# Designing a minibinder against segregation and condensation protein B

The target is segregation and condensation protein B from the Terrabacteria group. The site combines helices and loops, with nonpolar side chains and several arginines.

Target sequence: MDLISQLRSRIESILLVIDAPVSAEALARTLGAEVSVVRDTLRATARELDDRGSGMDLRENAEGWRLYTRRENADAVEAFLLDGTQPRLSRAALETLAVIAYRQPVTRAQVAAVRGVNVDGVVRTLTLRGLIKEAEPEPSTLAHRYETTELFLELLGIDSLARLPELAPLLPGVEAIDEEF

Starting binder: SHDDDDDSDAAVILKLFALLLEFVQFKREGDEEKAKELKDEMKRIATTKLSGKTRKEFEQFLKQFL

In silico complex, binder last:
Amino acid sequence: MDLISQLRSRIESILLVIDAPVSAEALARTLGAEVSVVRDTLRATARELDDRGSGMDLRENAEGWRLYTRRENADAVEAFLLDGTQPRLSRAALETLAVIAYRQPVTRAQVAAVRGVNVDGVVRTLTLRGLIKEAEPEPSTLAHRYETTELFLELLGIDSLARLPELAPLLPGVEAIDEEF
Amino acid sequence: SHDDDDDSDAAVILKLFALLLEFVQFKREGDEEKAKELKDEMKRIATTKLSGKTRKEFEQFLKQFL
């Protein structure tokens, strides 16, 4: 019924394509807008989406703003993702997923080092497919870390990562779970 | 010479796990011929490139899927 502002329309487009949270400051720089106006627009958008029961949920965390699916719809999203009608993941994507599964929680740089290639596109794809999600950031650098999801376990038909072969002690990242101190 | 010449058991397991994920993908699509090819490839790699204890553990794990 009511038209959204051009600023909001542009912000929504950017939020659709990013693979990590974005700050209001970064949006303001890109769009040539005042930070306060961008921040107000983000908050109004988040409130409006929530109030009308949208399937999209705009949230702010410590790293910035990102779209999520509405929590009440998690069952519908999981049903669709488990359906098996989605496009096949490439072998390269599955190789990256395997590294994450065995080394989690793991940063993008750590995954790229094991894979020997840039993994940004694949990490985005795996995230959109619901197979990985952000974990607690690296404590010293605050770098984003990734871990597998419950959907990943369901795809494999196992109830925990401990079922993975002999590399289970290395699975979450040896440095992350051992008494390394 | 360091590229493919000496895969550790960990590196081989990562490759085998990627093949397992691909196998699951084809099984869900109903492509039994491709799934069989991947199963056979996993068997060949496990028997030729994994050390004895690690091979047994991978083979035990694989029984859940095959």

The binder has 66 residues, so every higher number belongs to the target. All structures and binding outcomes here are computed predictions, not measurements. Each mutant is built from and compared with the current lead, the best design so far.

## Mutant 1

With Phe17 to Leu, Glu37 to Lys and Glu57 to Gln, does the binder hold on any differently?

Result: Not really; predicted binding is similar, and the starting design stays. Leu17, in helix 1, loses Phe152 but still meets Ala98, Tyr102, Leu156 and Leu164, so an aromatic ring seems unnecessary. Position 37 lies outside the interface, and position 57 only grazes it.

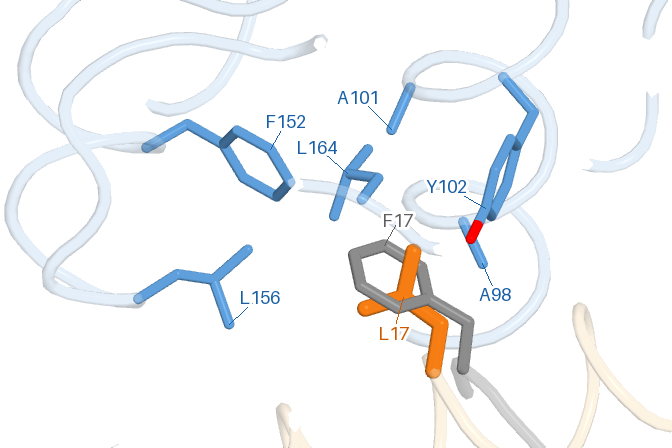
Phe17 to Leu near Tyr102 and Phe152, with the old side chain gray, the new orange and target residues blue. Here and below, any dashes link polar atoms that lie close in one sampled model; the text counts only contacts that most of the models share.

## Mutant 2

Tighter or looser after Ala10 to Glu, Leu21 to Met and Arg28 to Lys?

Result: Tighter, by prediction, and this becomes the current lead. Glu10 gains a salt bridge with Arg103 and touches Leu170. Met21 keeps Leu94, Leu97, Ala98 and Phe152 but loses Leu156, while Lys28 drops a hydrogen bond to the Leu82 backbone. The new charge pair may outweigh these losses, though no substitution is tested alone.

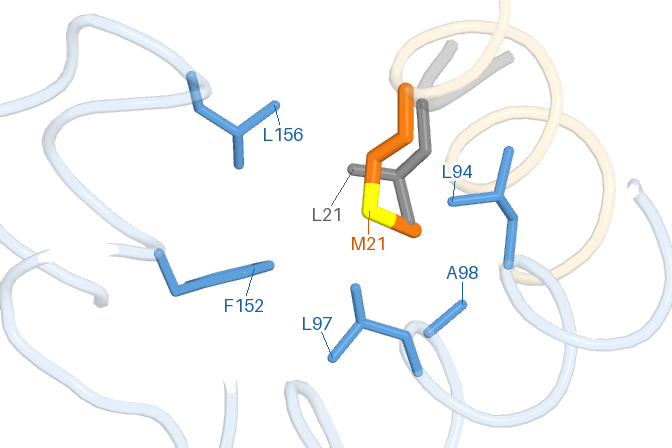
Leu21 to Met near Leu94, Leu97 and Phe152.

## Mutant 3

Are Glu10 to Ala, Gln25 to Tyr and Phe26 to Met harmful or helpful?

Result: Very harmful to predicted binding. The Arg103 salt bridge disappears, Tyr25 loses glutamine's hydrogen bond to the Leu89 backbone, and the binder shifts. Met26 still rests against Arg88, so the lost polar contacts are the likelier cause.

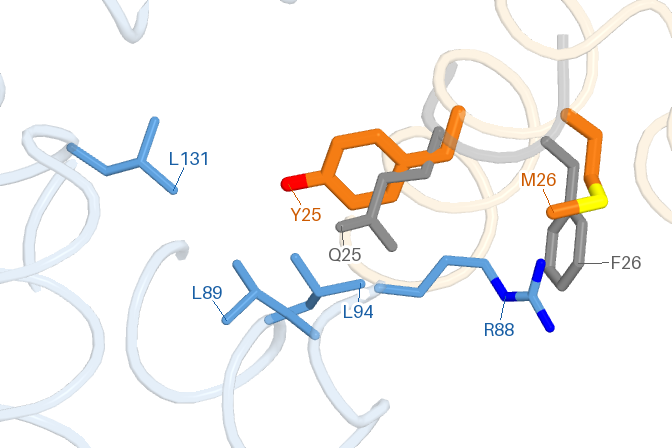
Gln25 to Tyr and Phe26 to Met near Arg88 and Leu89.

## Mutant 4

How does binding shift, if at all, with Glu10 to Asp, Glu22 to Ala and Gln25 to Leu?

Result: Predicted binding falls sharply. The binder cannot be placed reliably, so its new contacts are unknown. Chemically, alanine cannot replace Glu22's salt bridge with Arg91, nor leucine Gln25's hydrogen bond.

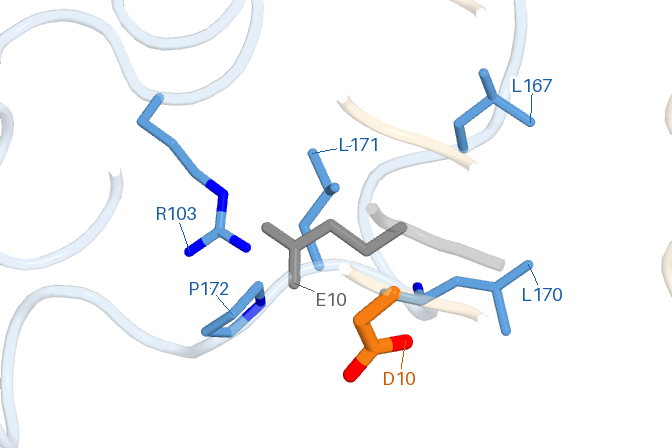
Glu10 to Asp, shown with Arg103 and Leu167.

## Mutant 5

Might Glu10 to Asp, Leu19 to Lys and Phe26 to Trp weaken binding?

Result: Yes, far poorer binding is expected. The shorter Asp10 loses Arg103, and Lys19 puts a positive charge beside Arg91, where leucine had packed. Trp26 keeps the Arg88 contact. Lost attraction and added repulsion probably combine.

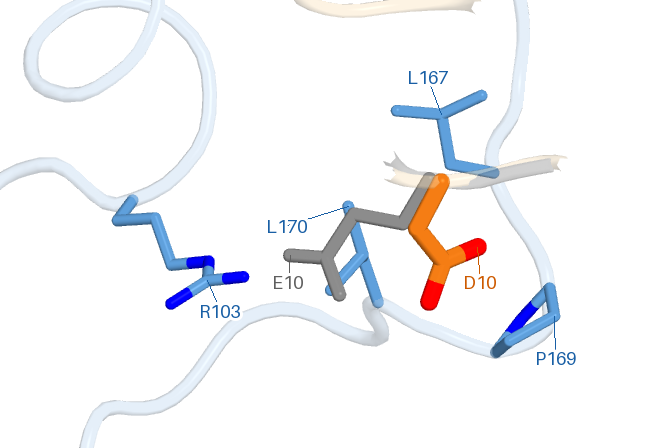
Glu10 to Asp, shown with Arg103 and Leu170.

## Mutant 6

If we swap Phe17 to Arg, Glu22 to Phe and Phe58 to Arg, does the hold change?

Result: Yes, the modelled hold is far weaker. No dependable binding position emerges. Plausibly, Arg17 brings charge into a nonpolar pocket while Phe22 forfeits the Arg91 salt bridge. Phe58 had only brushed Pro165.

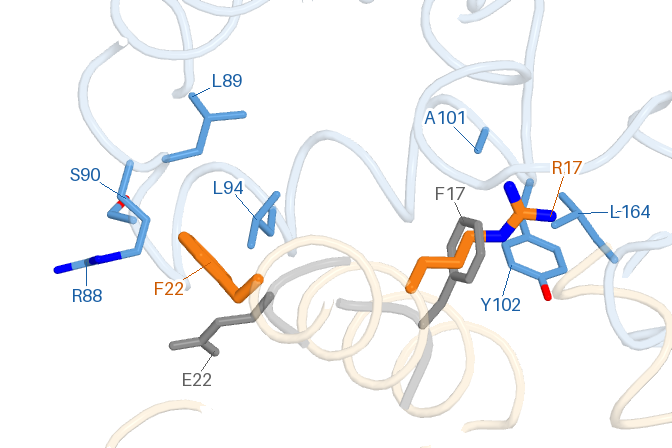
Phe17 to Arg and Glu22 to Phe, overlaid on the current lead's pose near Leu94 and Tyr102.

## Mutant 7

Tighter or looser after Glu10 to Asp, Phe17 to Asn and Phe26 to Tyr?

Result: Much looser, as computed. The placement is too uncertain to read contacts, but small, polar Asn17 probably fills phenylalanine's pocket poorly, and Asp10 may again fall short of Arg103.

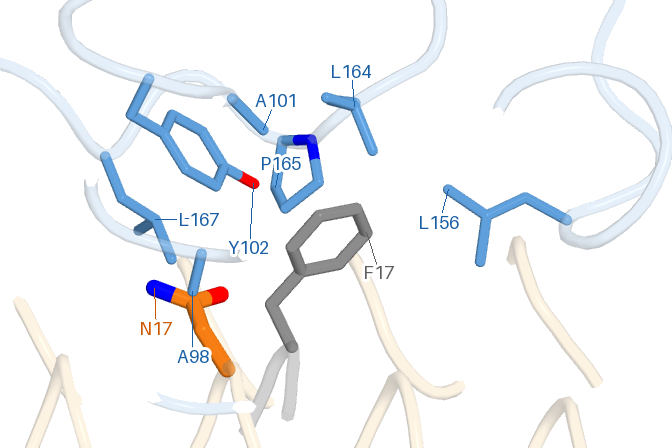
Phe17 to Asn, shown with Tyr102, Leu156 and Leu164.

## Mutant 8

Do Ile13 to Gln, Gln25 to Ile and Gln64 to Tyr harm or help the complex?

Result: They harm the predicted complex greatly. Gln13 trades Tyr102 for a hydrogen bond to the Glu166 backbone, Ile25 leaves Arg88 and Leu89 for Leu94, and position 64 stays marginal. The binder shifts, as in mutant 3, suggesting that Gln25 helps seat helix 1.

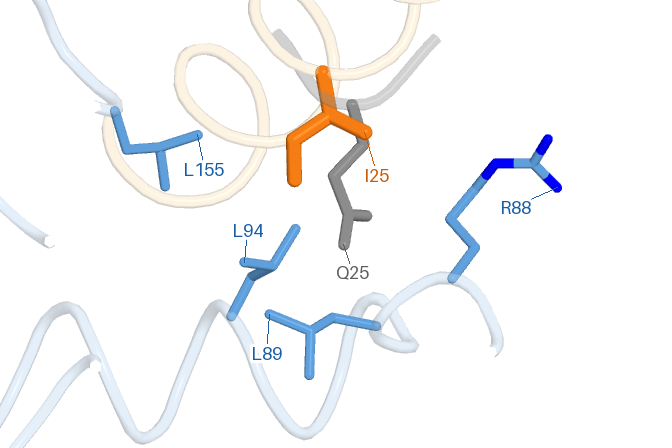
Gln25 to Ile near Arg88, Leu89 and Leu94.

## Mutant 9

Which way, if any, does binding move with Glu10 to Phe, Ile13 to Leu and Phe65 to His?

Result: Steeply downward, by prediction. Phe10 touches Arg103 without pairing with its charge, Leu13 loses Tyr102, and His65, in helix 3, moves from Leu156 to Ile158. The losses may add up, but their shares cannot be separated.

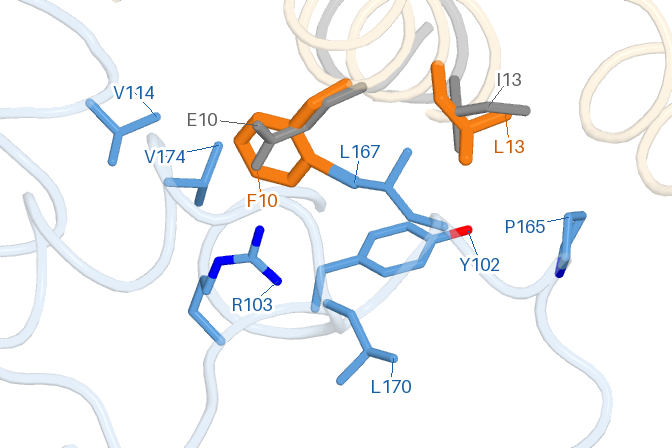
Glu10 to Phe and Ile13 to Leu near Tyr102, Arg103 and Leu167.

## Mutant 10

Might Ile13 to Met, Phe17 to Leu and Lys53 to Ala give poorer binding?

Result: No; better binding is predicted, and this becomes the current lead. Flexible Met13 keeps Tyr102 and Leu167 and adds Pro165. Leu17 sits as before, and Ala53 skims Pro169. Since Leu17 appeared in a neutral mutant, Met13 is a plausible but unproven contributor.

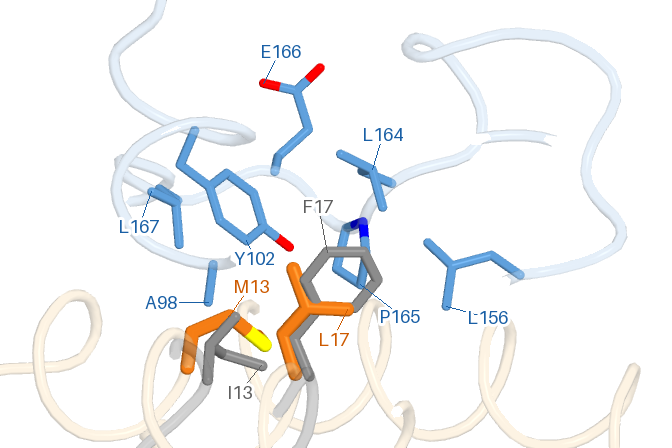
Phe17 to Leu and Ile13 to Met near Tyr102, Pro165 and Leu167.

## Mutant 11

With Phe26 to Tyr, Phe58 to Trp and Phe65 to Tyr, does the binder hold on differently?

Result: Yes, it is predicted to hold better and becomes the current lead. The tyrosines retain ring packing and add hydrogen bonds, Tyr26 with Arg88 and Tyr65 with the Leu156 backbone. The larger Trp58 settles against Pro165. Each may help by extending an existing contact.

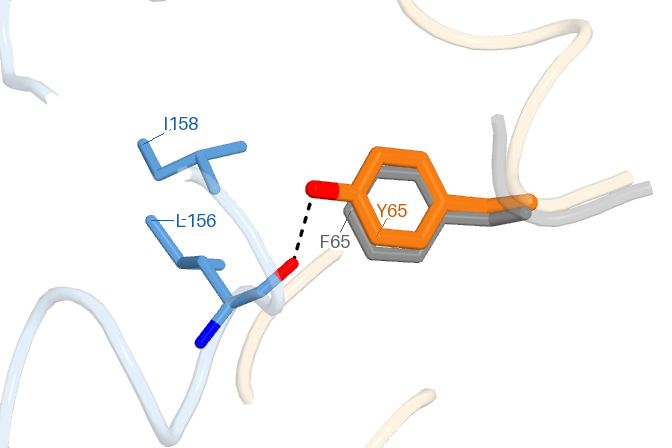
Phe65 to Tyr near Leu156 and Ile158.

## Mutant 12

Tighter or looser after Asp9 to Thr, Leu14 to Ile and Glu41 to Lys?

Result: Neither, really, in the prediction, so the current lead stays. Ile14 keeps Ala98 and Val99 but loses Tyr102, Lys41 brings like charge near Arg91, and Thr9 grazes Leu170. Any cost seems small or offset, perhaps by Met21 reaching Leu156.

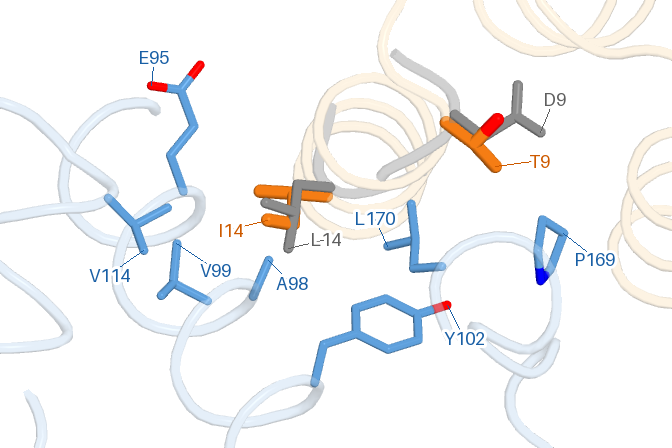
Leu14 to Ile and Asp9 to Thr near Val99, Tyr102 and Leu170.

## Mutant 13

Are Asp9 to Thr, Glu29 to Ala and Trp58 to Phe harmful or helpful?

Result: Harmful, as modelled. Ala29 loses the salt bridge with Arg88, Phe58 scarcely reaches Pro165, and Met13 loses Glu166. Thr9 makes no lasting contact and was tolerated before, which points toward positions 29 and 58.

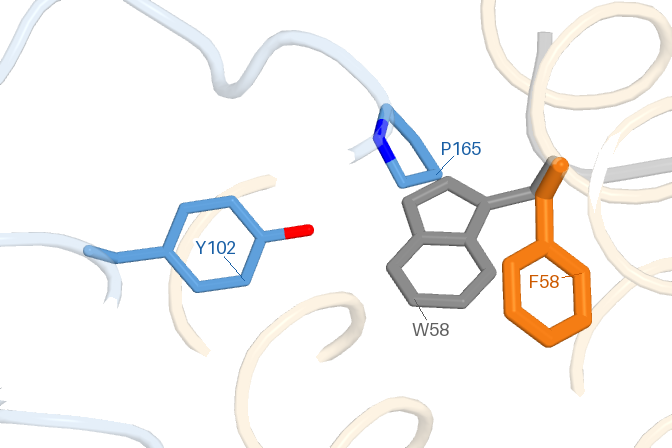
Trp58 to Phe near Tyr102 and Pro165.

## Mutant 14

How does binding respond to Leu14 to Phe, Phe61 to Trp and Gln64 to Leu?

Result: Predicted binding hardly shifts, and none is kept. Phe14 adds Val114. Trp61 hydrogen-bonds to the Arg163 backbone but gives up packing against Arg163 and Leu164, while Leu64 sits clear of the target. Gains and losses may cancel.

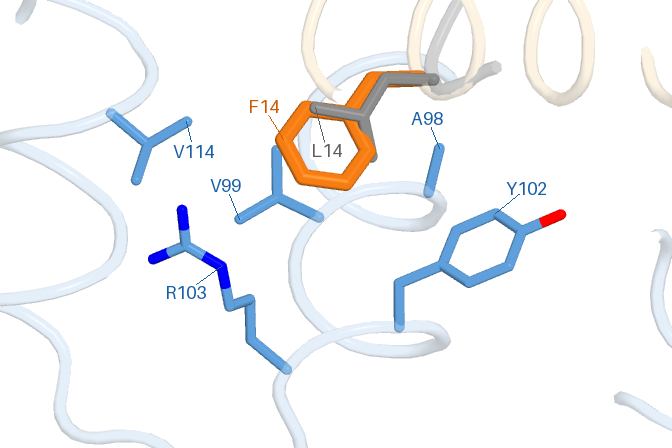
Leu14 to Phe near Val99, Tyr102 and Val114.

## Mutant 15

Might Glu10 to Phe, Ala18 to Ser and Tyr65 to Arg weaken binding?

Result: No; similar binding is expected, and the current lead stays. Ser18 fits against Leu94 and Glu95 as alanine does. Phe10 exchanges the salt bridge for packing against Tyr102 and Arg103, and Arg65 leaves Leu156 for Ile158. The contacts do not explain why this fares so differently from mutant 9.

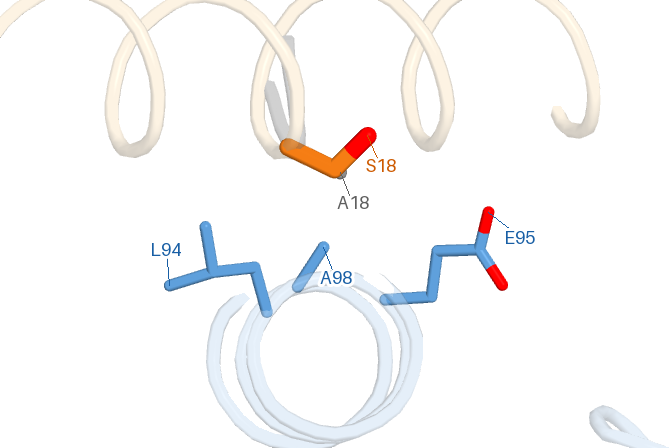
Ala18 to Ser near Leu94 and Glu95.

## Mutant 16

If we swap Glu10 to Gln, Lys28 to Pro and Glu41 to Leu, does the hold change?

Result: Yes, the predicted hold weakens. Gln10 reduces the Arg103 salt bridge to a hydrogen bond, and Leu41 makes no stable contact. Pro28 loses the Leu82 backbone bond that Lys28 makes in the current lead, and proline may also distort helix 1.

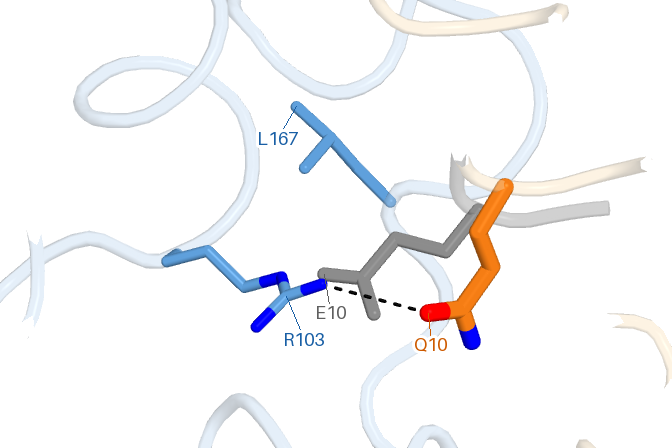
Glu10 to Gln near Arg103 and Leu167.

## Mutant 17

Tighter or looser after Asp9 to Ser, Met13 to Gly and Lys28 to Met?

Result: Neither, as computed, so the current lead stays. Gly13 sheds nearly all of methionine's packing, Met28 loses the Leu82 bond, and Ser9 only skims the target. Leu14 newly reaches Leu167 and may compensate, so a large side chain at 13 appears dispensable.

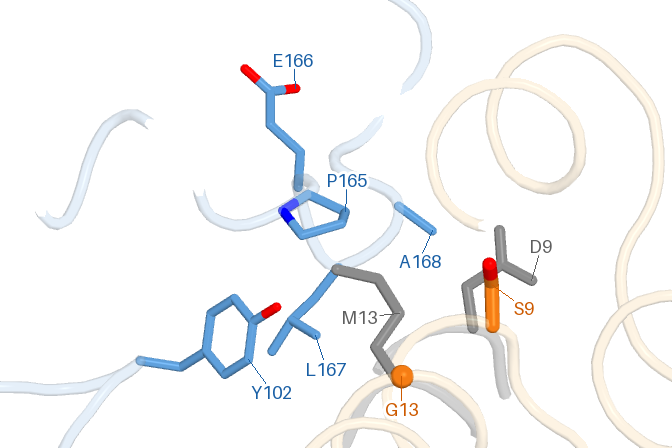
Met13 to Gly and Asp9 to Ser near Tyr102, Pro165 and Leu167.

## The final design and what the target wants

The best design is mutant 11, which also carries the substitutions of mutants 2 and 10. It is predicted to bind far better than the start.

Final sequence: SHDDDDDSDEAVMLKLLALLMEFVQYKKEGDEEKAKELKDEMKRIATTKLSGATRKEWEQFLKQYL

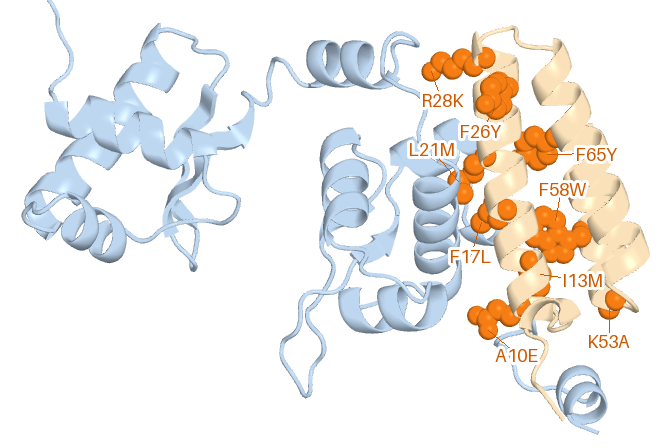
The final complex, with the target pale blue, the binder pale orange and side chains changed from the start as orange spheres.

The predictions favor a nonpolar center on helix 1, with Leu14, Leu17 and Met21 covering the target surface around Ala98, Tyr102 and Phe152. Polar partners flank it: Gln25 for the Leu89 backbone, Glu22 for Arg91, Tyr26 and Glu29 for Arg88, and Glu10 for Arg103, although Phe10 is tolerated in one setting. On helix 3, they favor the aromatics Trp58, Phe61 and Tyr65 against Pro165 and Leu156. Positions 13, 14, 18, 61 and 65 accept some variation.

The predictions disfavor polar or charged residues at 17, replacing Gln25 or Glu22, aspartate at 10, lysine at 19 and proline at 28. Because the substitutions come in groups, each preference remains an inference.